# Shaping a nanobody against a streptococcal relaxase

The target is a truncated MobA family endonuclease relaxase from Streptococcus: MIELSNTNKQYQEIKDELVLEIAEIDMKLEETQEKIATLNKMVEVLINLKSEDHETRKLAKYDFAQMNMTESITLDRLNTDILKLQQELGNEINEYEEIARRQDSFVKIINTNKFTVLKFHENALLE

The starting binder is a 125-residue nanobody: EVQLQASGGGFVQPGGSLRLSCAASGYILKYFNVGWFRQAPGKEREFVSAIFASPSGSTYYADSVKGRFTISRDNSKNTVYLQMNSLRAEDTATYYCAPVLFDVNNEPYPPSGYWGQGTQVTVSS

Predicted complex (target, then binder):
Amino acid sequence: MIELSNTNKQYQEIKDELVLEIAEIDMKLEETQEKIATLNKMVEVLINLKSEDHETRKLAKYDFAQMNMTESITLDRLNTDILKLQQELGNEINEYEEIARRQDSFVKIINTNKFTVLKFHENALLE
Amino acid sequence: EVQLQASGGGFVQPGGSLRLSCAASGYILKYFNVGWFRQAPGKEREFVSAIFASPSGSTYYADSVKGRFTISRDNSKNTVYLQMNSLRAEDTATYYCAPVLFDVNNEPYPPSGYWGQGTQVTVSS
């Protein structure tokens, strides 16, 4: 009884830490991707401002105003920022995969210890 | 680094059709401007088509493929497609997908050093 209670506390504490790490990296991933999407929309607007199609130019002028874009926003500046964010996104994805691998390893260790110490099935937790 | 993976190539007769797929692990493609490029043996890589990030979904095509190729995005499958119809011998090339950038002349290019594996398309009698 006391062993089970202490093991459950350790399990829950480690699980809570992993949940926080995953939540933090998920927030970073979403933020980075939203920044990329915003910059990519600006690229589309700049390209469409020079479209041969009048209706496309008209919509681009509307979007330019709605996004509060200015003449200082250029394709070169956007490309620089997009490439930096794409590299950051790659780093964040690698971090997520590392956390996921640690979580999987932790579950395997806990199930093994529960099976050994308690002499009962870990299969109910895994199934 | 994650690279976009092209697939779906094959051998087809002139006038035939193929659909190429572009996928990525870990990236949500709807946030990216995605482009198709191709390279025939002994030639430089050339732009084929691009689709801008959702929700706008604006599309662009090289003049050589307009009216024959259609680029599309399926966000539920995290995939970009290139539907190639009325294929011609000159469409024979290795096709690549990549995030697309635009230079000061509004010319599309892939990021420097960004090369995924391509998929071979061969159009021959």

Residues are numbered sequentially along each chain, not by an antibody convention. All structures and outcomes are computed, so each statement about binding is a prediction from a modeled interface, not a measurement.

The site is helical and mixes hydrophobic patches with polar side chains. In the binder's CDR1 loop, Y27 and F32 cover a patch formed by target I36, L89 and I93, while Y31 and N33 meet target N40. In CDR2, F52 lies against target V43, E44 and I47. CDR3 places F102 against target V43 and I47, and L101 against target I82 and L83.

Each step alters the parent, the best design so far, and is compared with it.

## Step 1: G57S and P110A

With G57S in CDR2 and P110A in CDR3, the variant is expected to be a stronger binder. Neither position touches the target consistently, before or after. Elsewhere, binder G26 gains a backbone hydrogen bond to target Q33, while binder F52, S58 and Y60 give up some contact. These shifts do not explain the gain, and neither substitution can be credited alone. Both are carried forward.

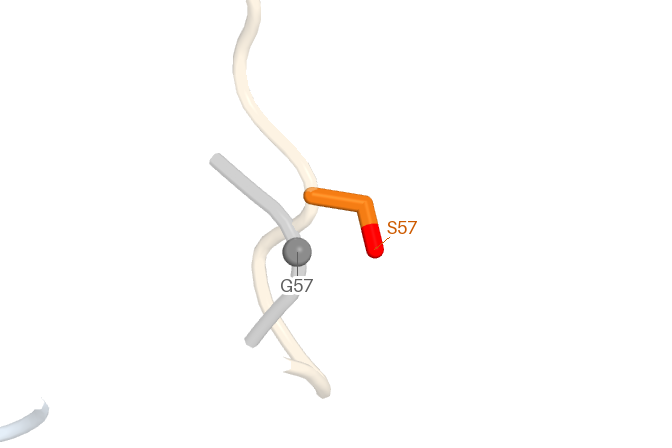
G57S, with no target residue near enough to draw; close-ups show old side chains in gray, new ones in orange and target residues in blue. Throughout, dashed lines are the polar contacts of just the one model drawn; a bond that most other predictions lack is treated as absent in the text.

## Step 2: F32A

The CDR1 substitution F32A scores below the parent. The phenylalanine ring rests on target I36, whereas alanine only grazes target N40 and Q86. Binder Y27 also trades target L89 and I93 for Q86. The ring probably both fills space and helps position the loop, and it stays.

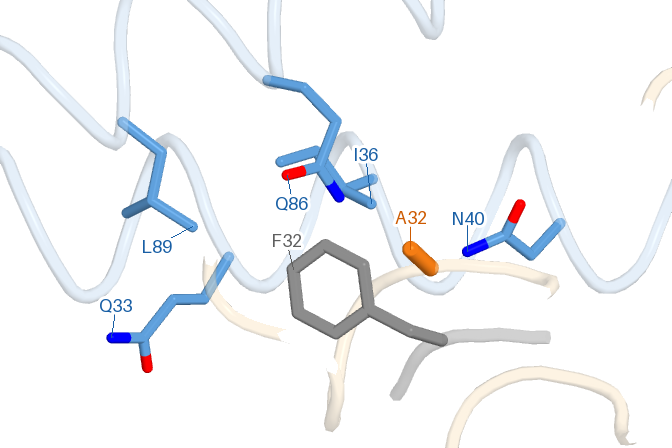
F32A beside target Q33, I36, N40, Q86 and L89.

## Step 3: F52Y

F52Y, in CDR2, is expected to give a much weaker binder. F52 lies against target E44 and I47, but the tyrosine variant cannot be placed reliably on the target. The added hydroxyl may lack room or a hydrogen-bonding partner. The parent stands.

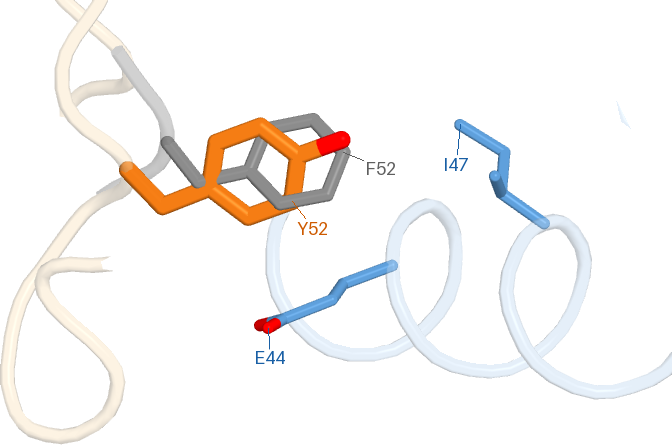
F52Y with target E44 and I47.

## Step 4: N33D

The variant carrying N33D in CDR1 scores far below the parent. N33 sits against target N40, and with aspartate no dependable complex emerges. Since the side chains are similar in size, the likely cause is the new negative charge or the loss of the amide donor. N33 is kept.

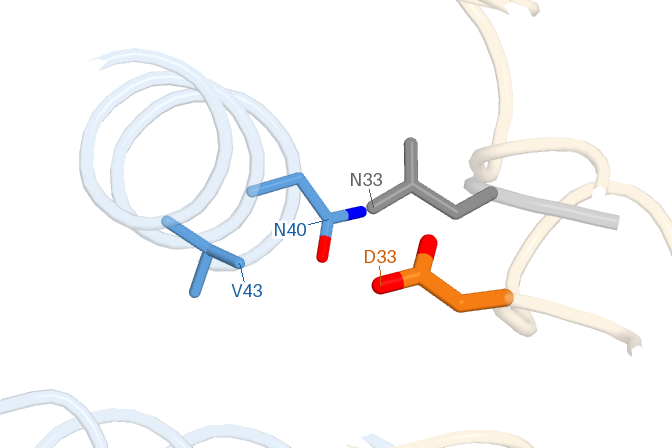
N33D near target N40 and V43.

## Step 5: Y31W

Y31W, also in CDR1, scores far below the parent and is dropped. Y31 lies along target Q33 and A37 and makes a backbone hydrogen bond to target N40. The variant's placement is uncertain, so a poor fit of the larger indole ring is only a possibility.

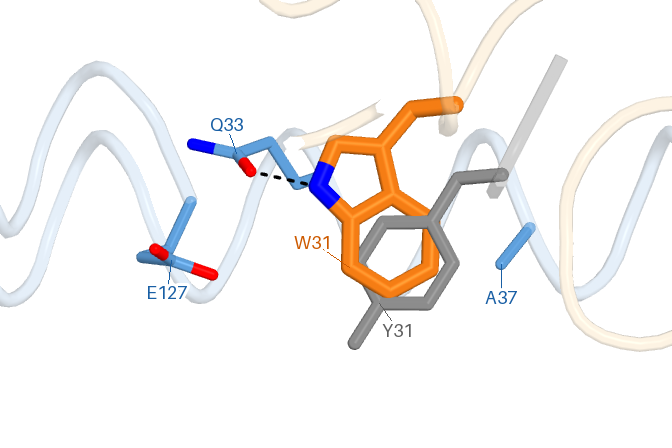
Y31W with target Q33, A37 and E127.

## Step 6: Y31L

At the same position, Y31L is expected to make a much weaker binder. Leucine keeps the contact with target Q33 and the backbone bond to N40 but no longer reaches A37, and binder Y27 leaves target L89 and I93. Together with step 5, this suggests that tyrosine's particular shape or hydroxyl matters more than hydrophobicity alone. Y31 remains.

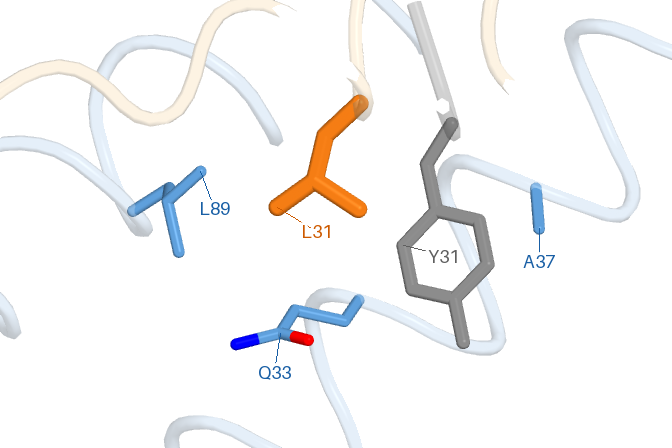
Y31L alongside target Q33, A37 and L89.

## Step 7: L101I

In CDR3, L101I scores far below the parent. Leucine nestles against target N79, I82 and L83, while its isomer yields no trustworthy model of the complex. Moving the branch point next to the backbone may spoil that fit or alter the loop's shape. Leucine is retained.

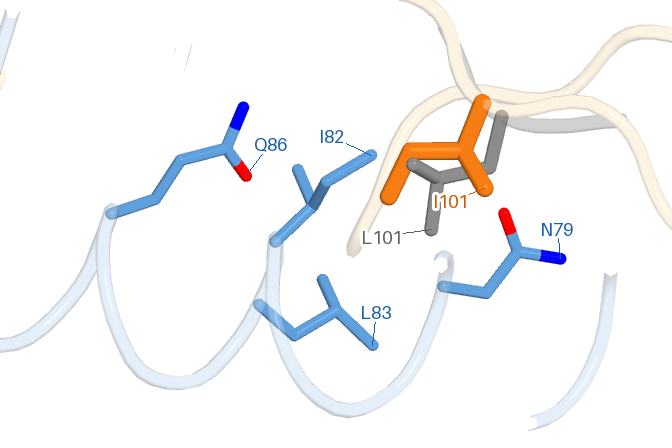
L101I against target N79, I82, L83 and Q86.

## Step 8: F102H

A much weaker binder is expected from F102H in CDR3. F102 covers target I47 and makes a backbone hydrogen bond to target N79. The variant has no well-defined position on the target, perhaps because a smaller, polar ring suits this hydrophobic surface poorly. It is set aside.

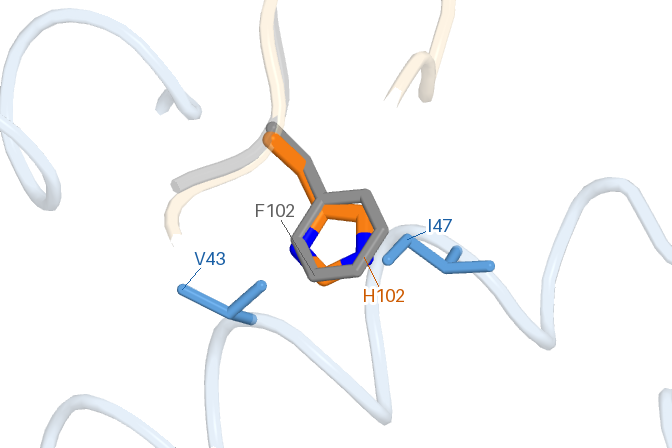
F102H beside target V43 and I47.

## Step 9: I28Q

In CDR1, I28Q scores far above the parent. Glutamine keeps the backbone hydrogen bond to target Q33 but gives up isoleucine's packing there. Binder G26 loses its own bond to Q33, while framework V2 settles against target Q86 and L89. A polar side chain may suit these surroundings better, or the benefit may come indirectly through V2. This variant becomes the parent.

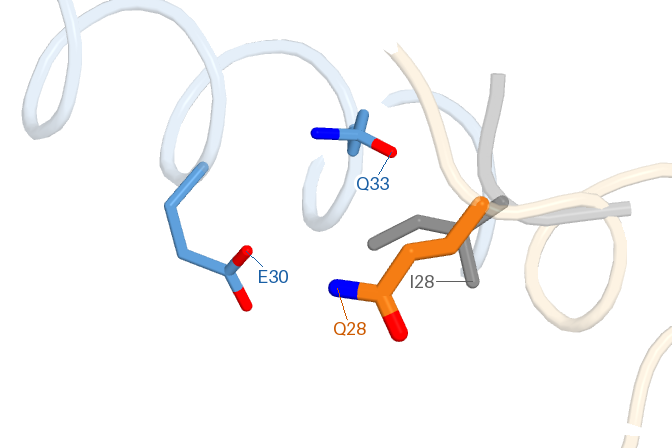
I28Q near target E30 and Q33.

## Step 10: S56N

S56N, in CDR2, is expected to give a stronger binder. Serine hydrogen-bonds to target E44, whereas the longer asparagine bonds to target D63. Binder S58 gains packing and a backbone hydrogen bond with E44, and binder F52 regains target V43. The loop thus reaches a new partner without abandoning the old one, which plausibly explains the gain. N56 is carried forward.

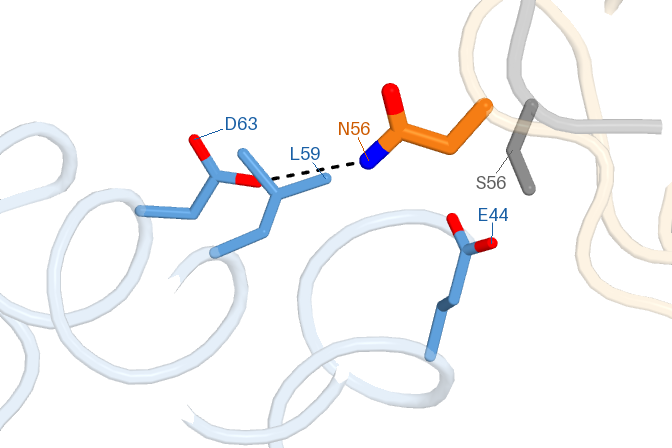
S56N with target E44, L59 and D63.

## Step 11: Y27N

The CDR1 substitution Y27N scores far below the parent. Tyrosine covers target L89 and I93, which asparagine hardly reaches. Hydrogen bonds from binder Q28 to target Q33 and from binder Y31 to target E30 also disappear. The ring appears to anchor the loop on this hydrophobic patch, and it is kept.

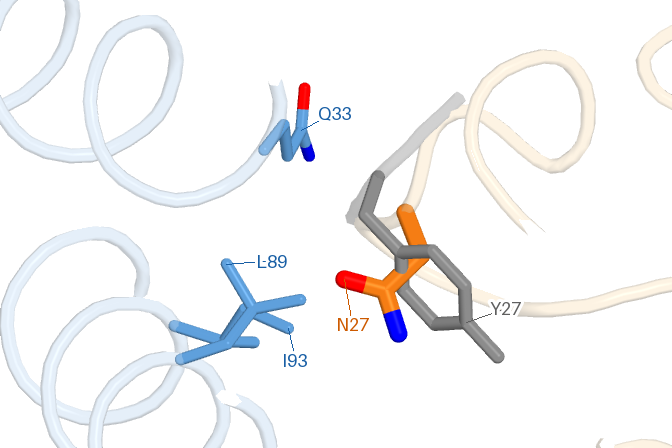
Y27N beside target Q33, L89 and I93.

## Step 12: N56Y

With N56Y in CDR2, the design is expected to be a weaker binder. Tyrosine spreads over target K41, E44, L59 and D63 but loses the hydrogen bond to D63. Binder S58 also loses its bond to target N48, and binder F102 its contact with target L75. Broader packing on a largely charged surface apparently does not repay these losses, and N56 stays.

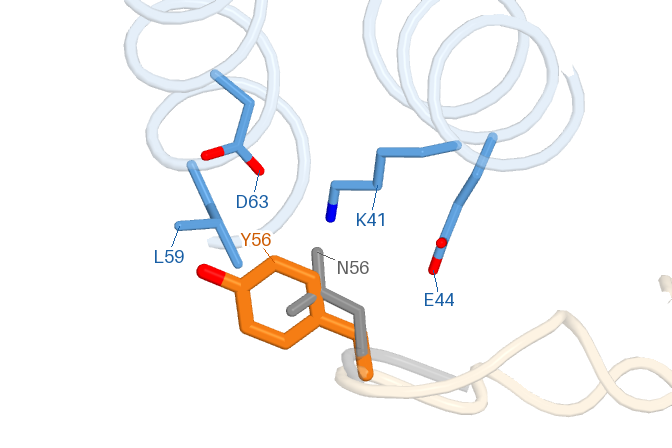
N56Y among target K41, E44, L59 and D63.

## Step 13: F32R and L101P

Together, F32R in CDR1 and L101P in CDR3 score far below the parent. There, F32 contacts target I36, Q86 and L89, and L101 contacts target N79, I82 and L83. The variant cannot be positioned with confidence. A charge in a hydrophobic patch or a proline constraining the loop could each be responsible. Neither is kept.

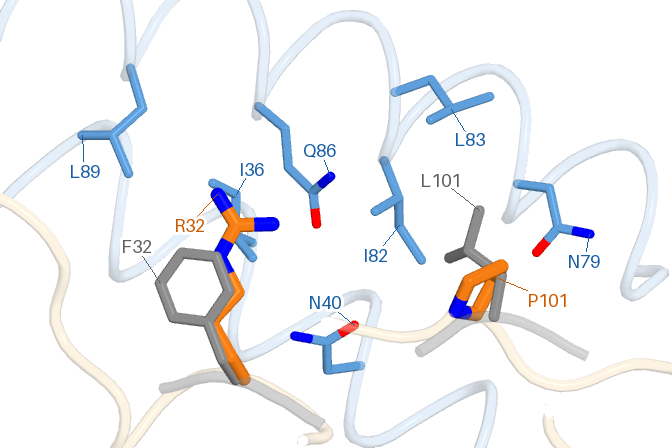
F32R and L101P superimposed on the parent's pose, with target I36, N40, N79, I82, L83, Q86 and L89.

## Step 14: Y27Q and N106Q

Pairing Y27Q in CDR1 with N106Q in CDR3 is expected to give a much weaker binder. Q106 touches target I47 as N106 does, but Q27 loses the tyrosine's hold on target L89 and I93. Binder V2 also leaves L89. The resemblance to step 11 points to position 27, although N106Q is not tested alone. The parent is unchanged.

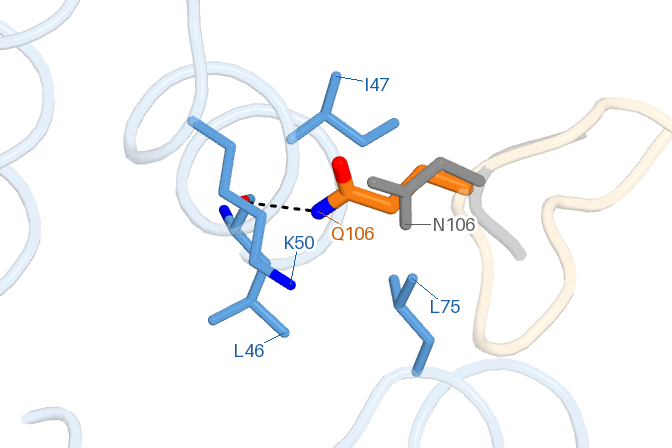
N106Q near target L46, I47, K50 and L75.

## Step 15: Y27H and Y109N

The variant with Y27H in CDR1 and Y109N in CDR3 scores far below the parent and is discarded. It replaces the ring covering target L89 and I93 and the tyrosine hydrogen-bonded to target N79. Both new side chains are shorter and may fall short of those partners, but there is no reliable complex to show this.

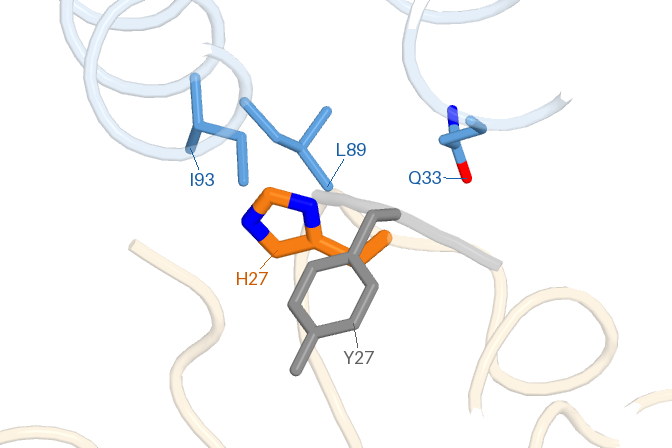
Y27H overlaid on the parent's pose, with target Q33, L89 and I93.

## Step 16: F102L

F102L, in CDR3, is expected to produce a much weaker binder. In this parent, F102 spans target V43, I47 and L75 and keeps its backbone bond to target N79. With leucine, the binding arrangement is unresolved. Since histidine also fares badly, the position seems to need a side chain that is both aromatic and hydrophobic. F102 remains.

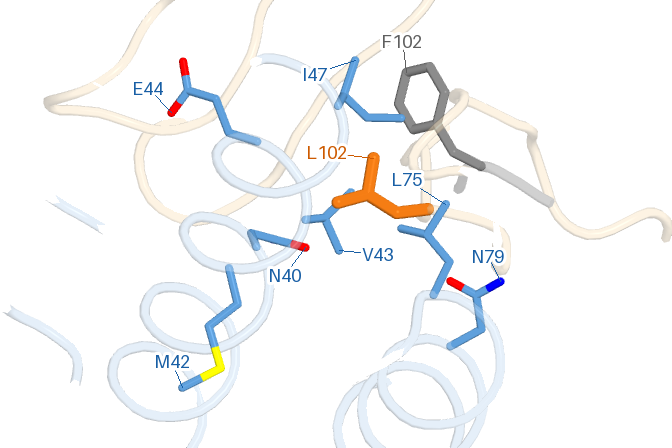
F102L laid onto the parent's pose, with nearby target residues including V43, I47, L75 and N79.

## Step 17: F32N and F102Y

Combining F32N in CDR1 with F102Y in CDR3 gives a design that scores far below the parent. N32 hydrogen-bonds to target Q86 but loses the packing on I36 and L89. Y102 keeps target I47 and the backbone bond to N79 but loses V43 and L75. New polar contacts probably cannot offset the lost hydrophobic packing, though each substitution's share is unknown. Both are dropped.

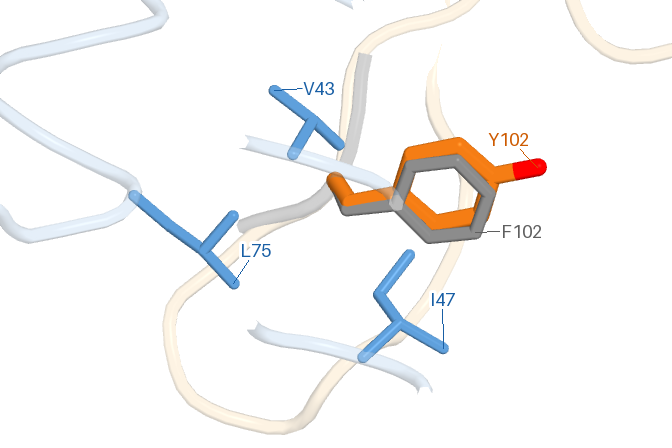
F102Y beside target V43, I47 and L75.

## Step 18: N56V and Y109P

With N56V in CDR2 and Y109P in CDR3, a much weaker binder is expected. In the parent, N56 hydrogen-bonds to target D63 and Y109 to target N79. Neither new side chain can form such bonds, and proline may also distort CDR3. No convincing complex is modeled, so the cause stays open, and the parent stands.

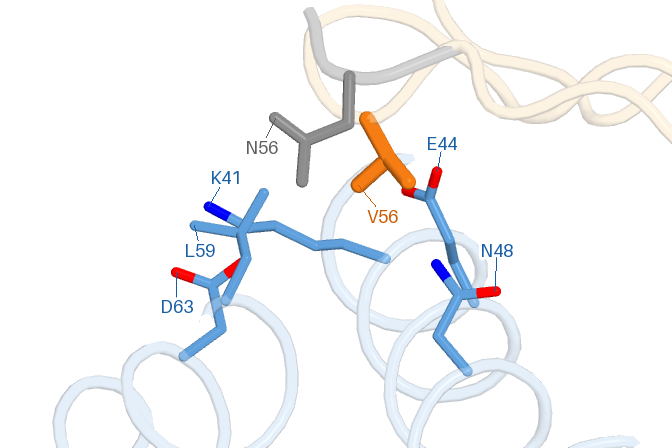
N56V superimposed on the parent's pose, with target K41, E44, N48, L59 and D63.

## The resulting design

The best design is that of step 10, carrying I28Q, S56N, G57S and P110A. It is expected to be a much stronger binder than the starting nanobody, and its interface is modeled with confidence.

Its sequence is: EVQLQASGGGFVQPGGSLRLSCAASGYQLKYFNVGWFRQAPGKEREFVSAIFASPNSSTYYADSVKGRFTISRDNSKNTVYLQMNSLRAEDTATYYCAPVLFDVNNEPYAPSGYWGQGTQVTVSS

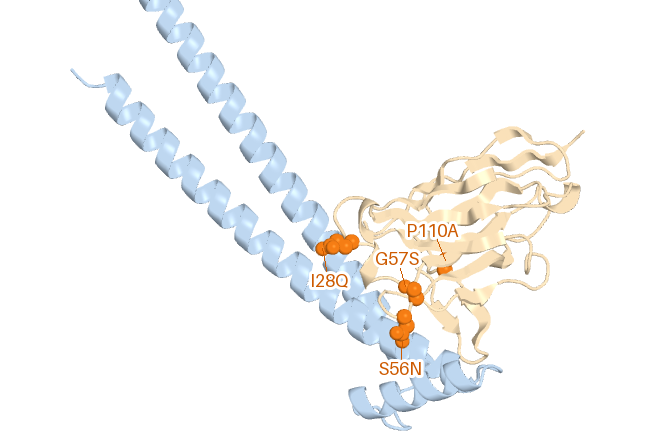
The whole final complex, with the target in pale blue, the binder in pale orange and side chains that differ from the start as orange spheres.

## What this target wants from a binder

The predictions favor closely fitted, largely hydrophobic side chains on the target's nonpolar patches. Binder Y27 and F32 cover the surface around target I36, L89 and I93. Binder F52 and F102 share target V43 and I47, and binder L101 fits against target I82 and L83. At binder position 31, tyrosine is preferred to both tryptophan and leucine, and in the final model it lies along the helix and hydrogen-bonds to target E30.

Where the target is polar, the predictions favor neutral amides: binder Q28 beside target Q33, N33 against target N40, and N56 bonded to target D63. Binder S57 and A110 are favored as a pair, for no evident structural reason. Binder Y109, bonded to target N79, seems worth keeping, although it is never changed alone.

The predictions disfavor shrinking the aromatic anchors or making them more polar, placing an acid at binder position 33, and trading the hydrogen bond at position 56 for bulk. Even conservative substitutions such as F52Y and L101I are expected to weaken binding greatly, so the modeled gains come from leaving these anchors intact and adjusting the residues around them.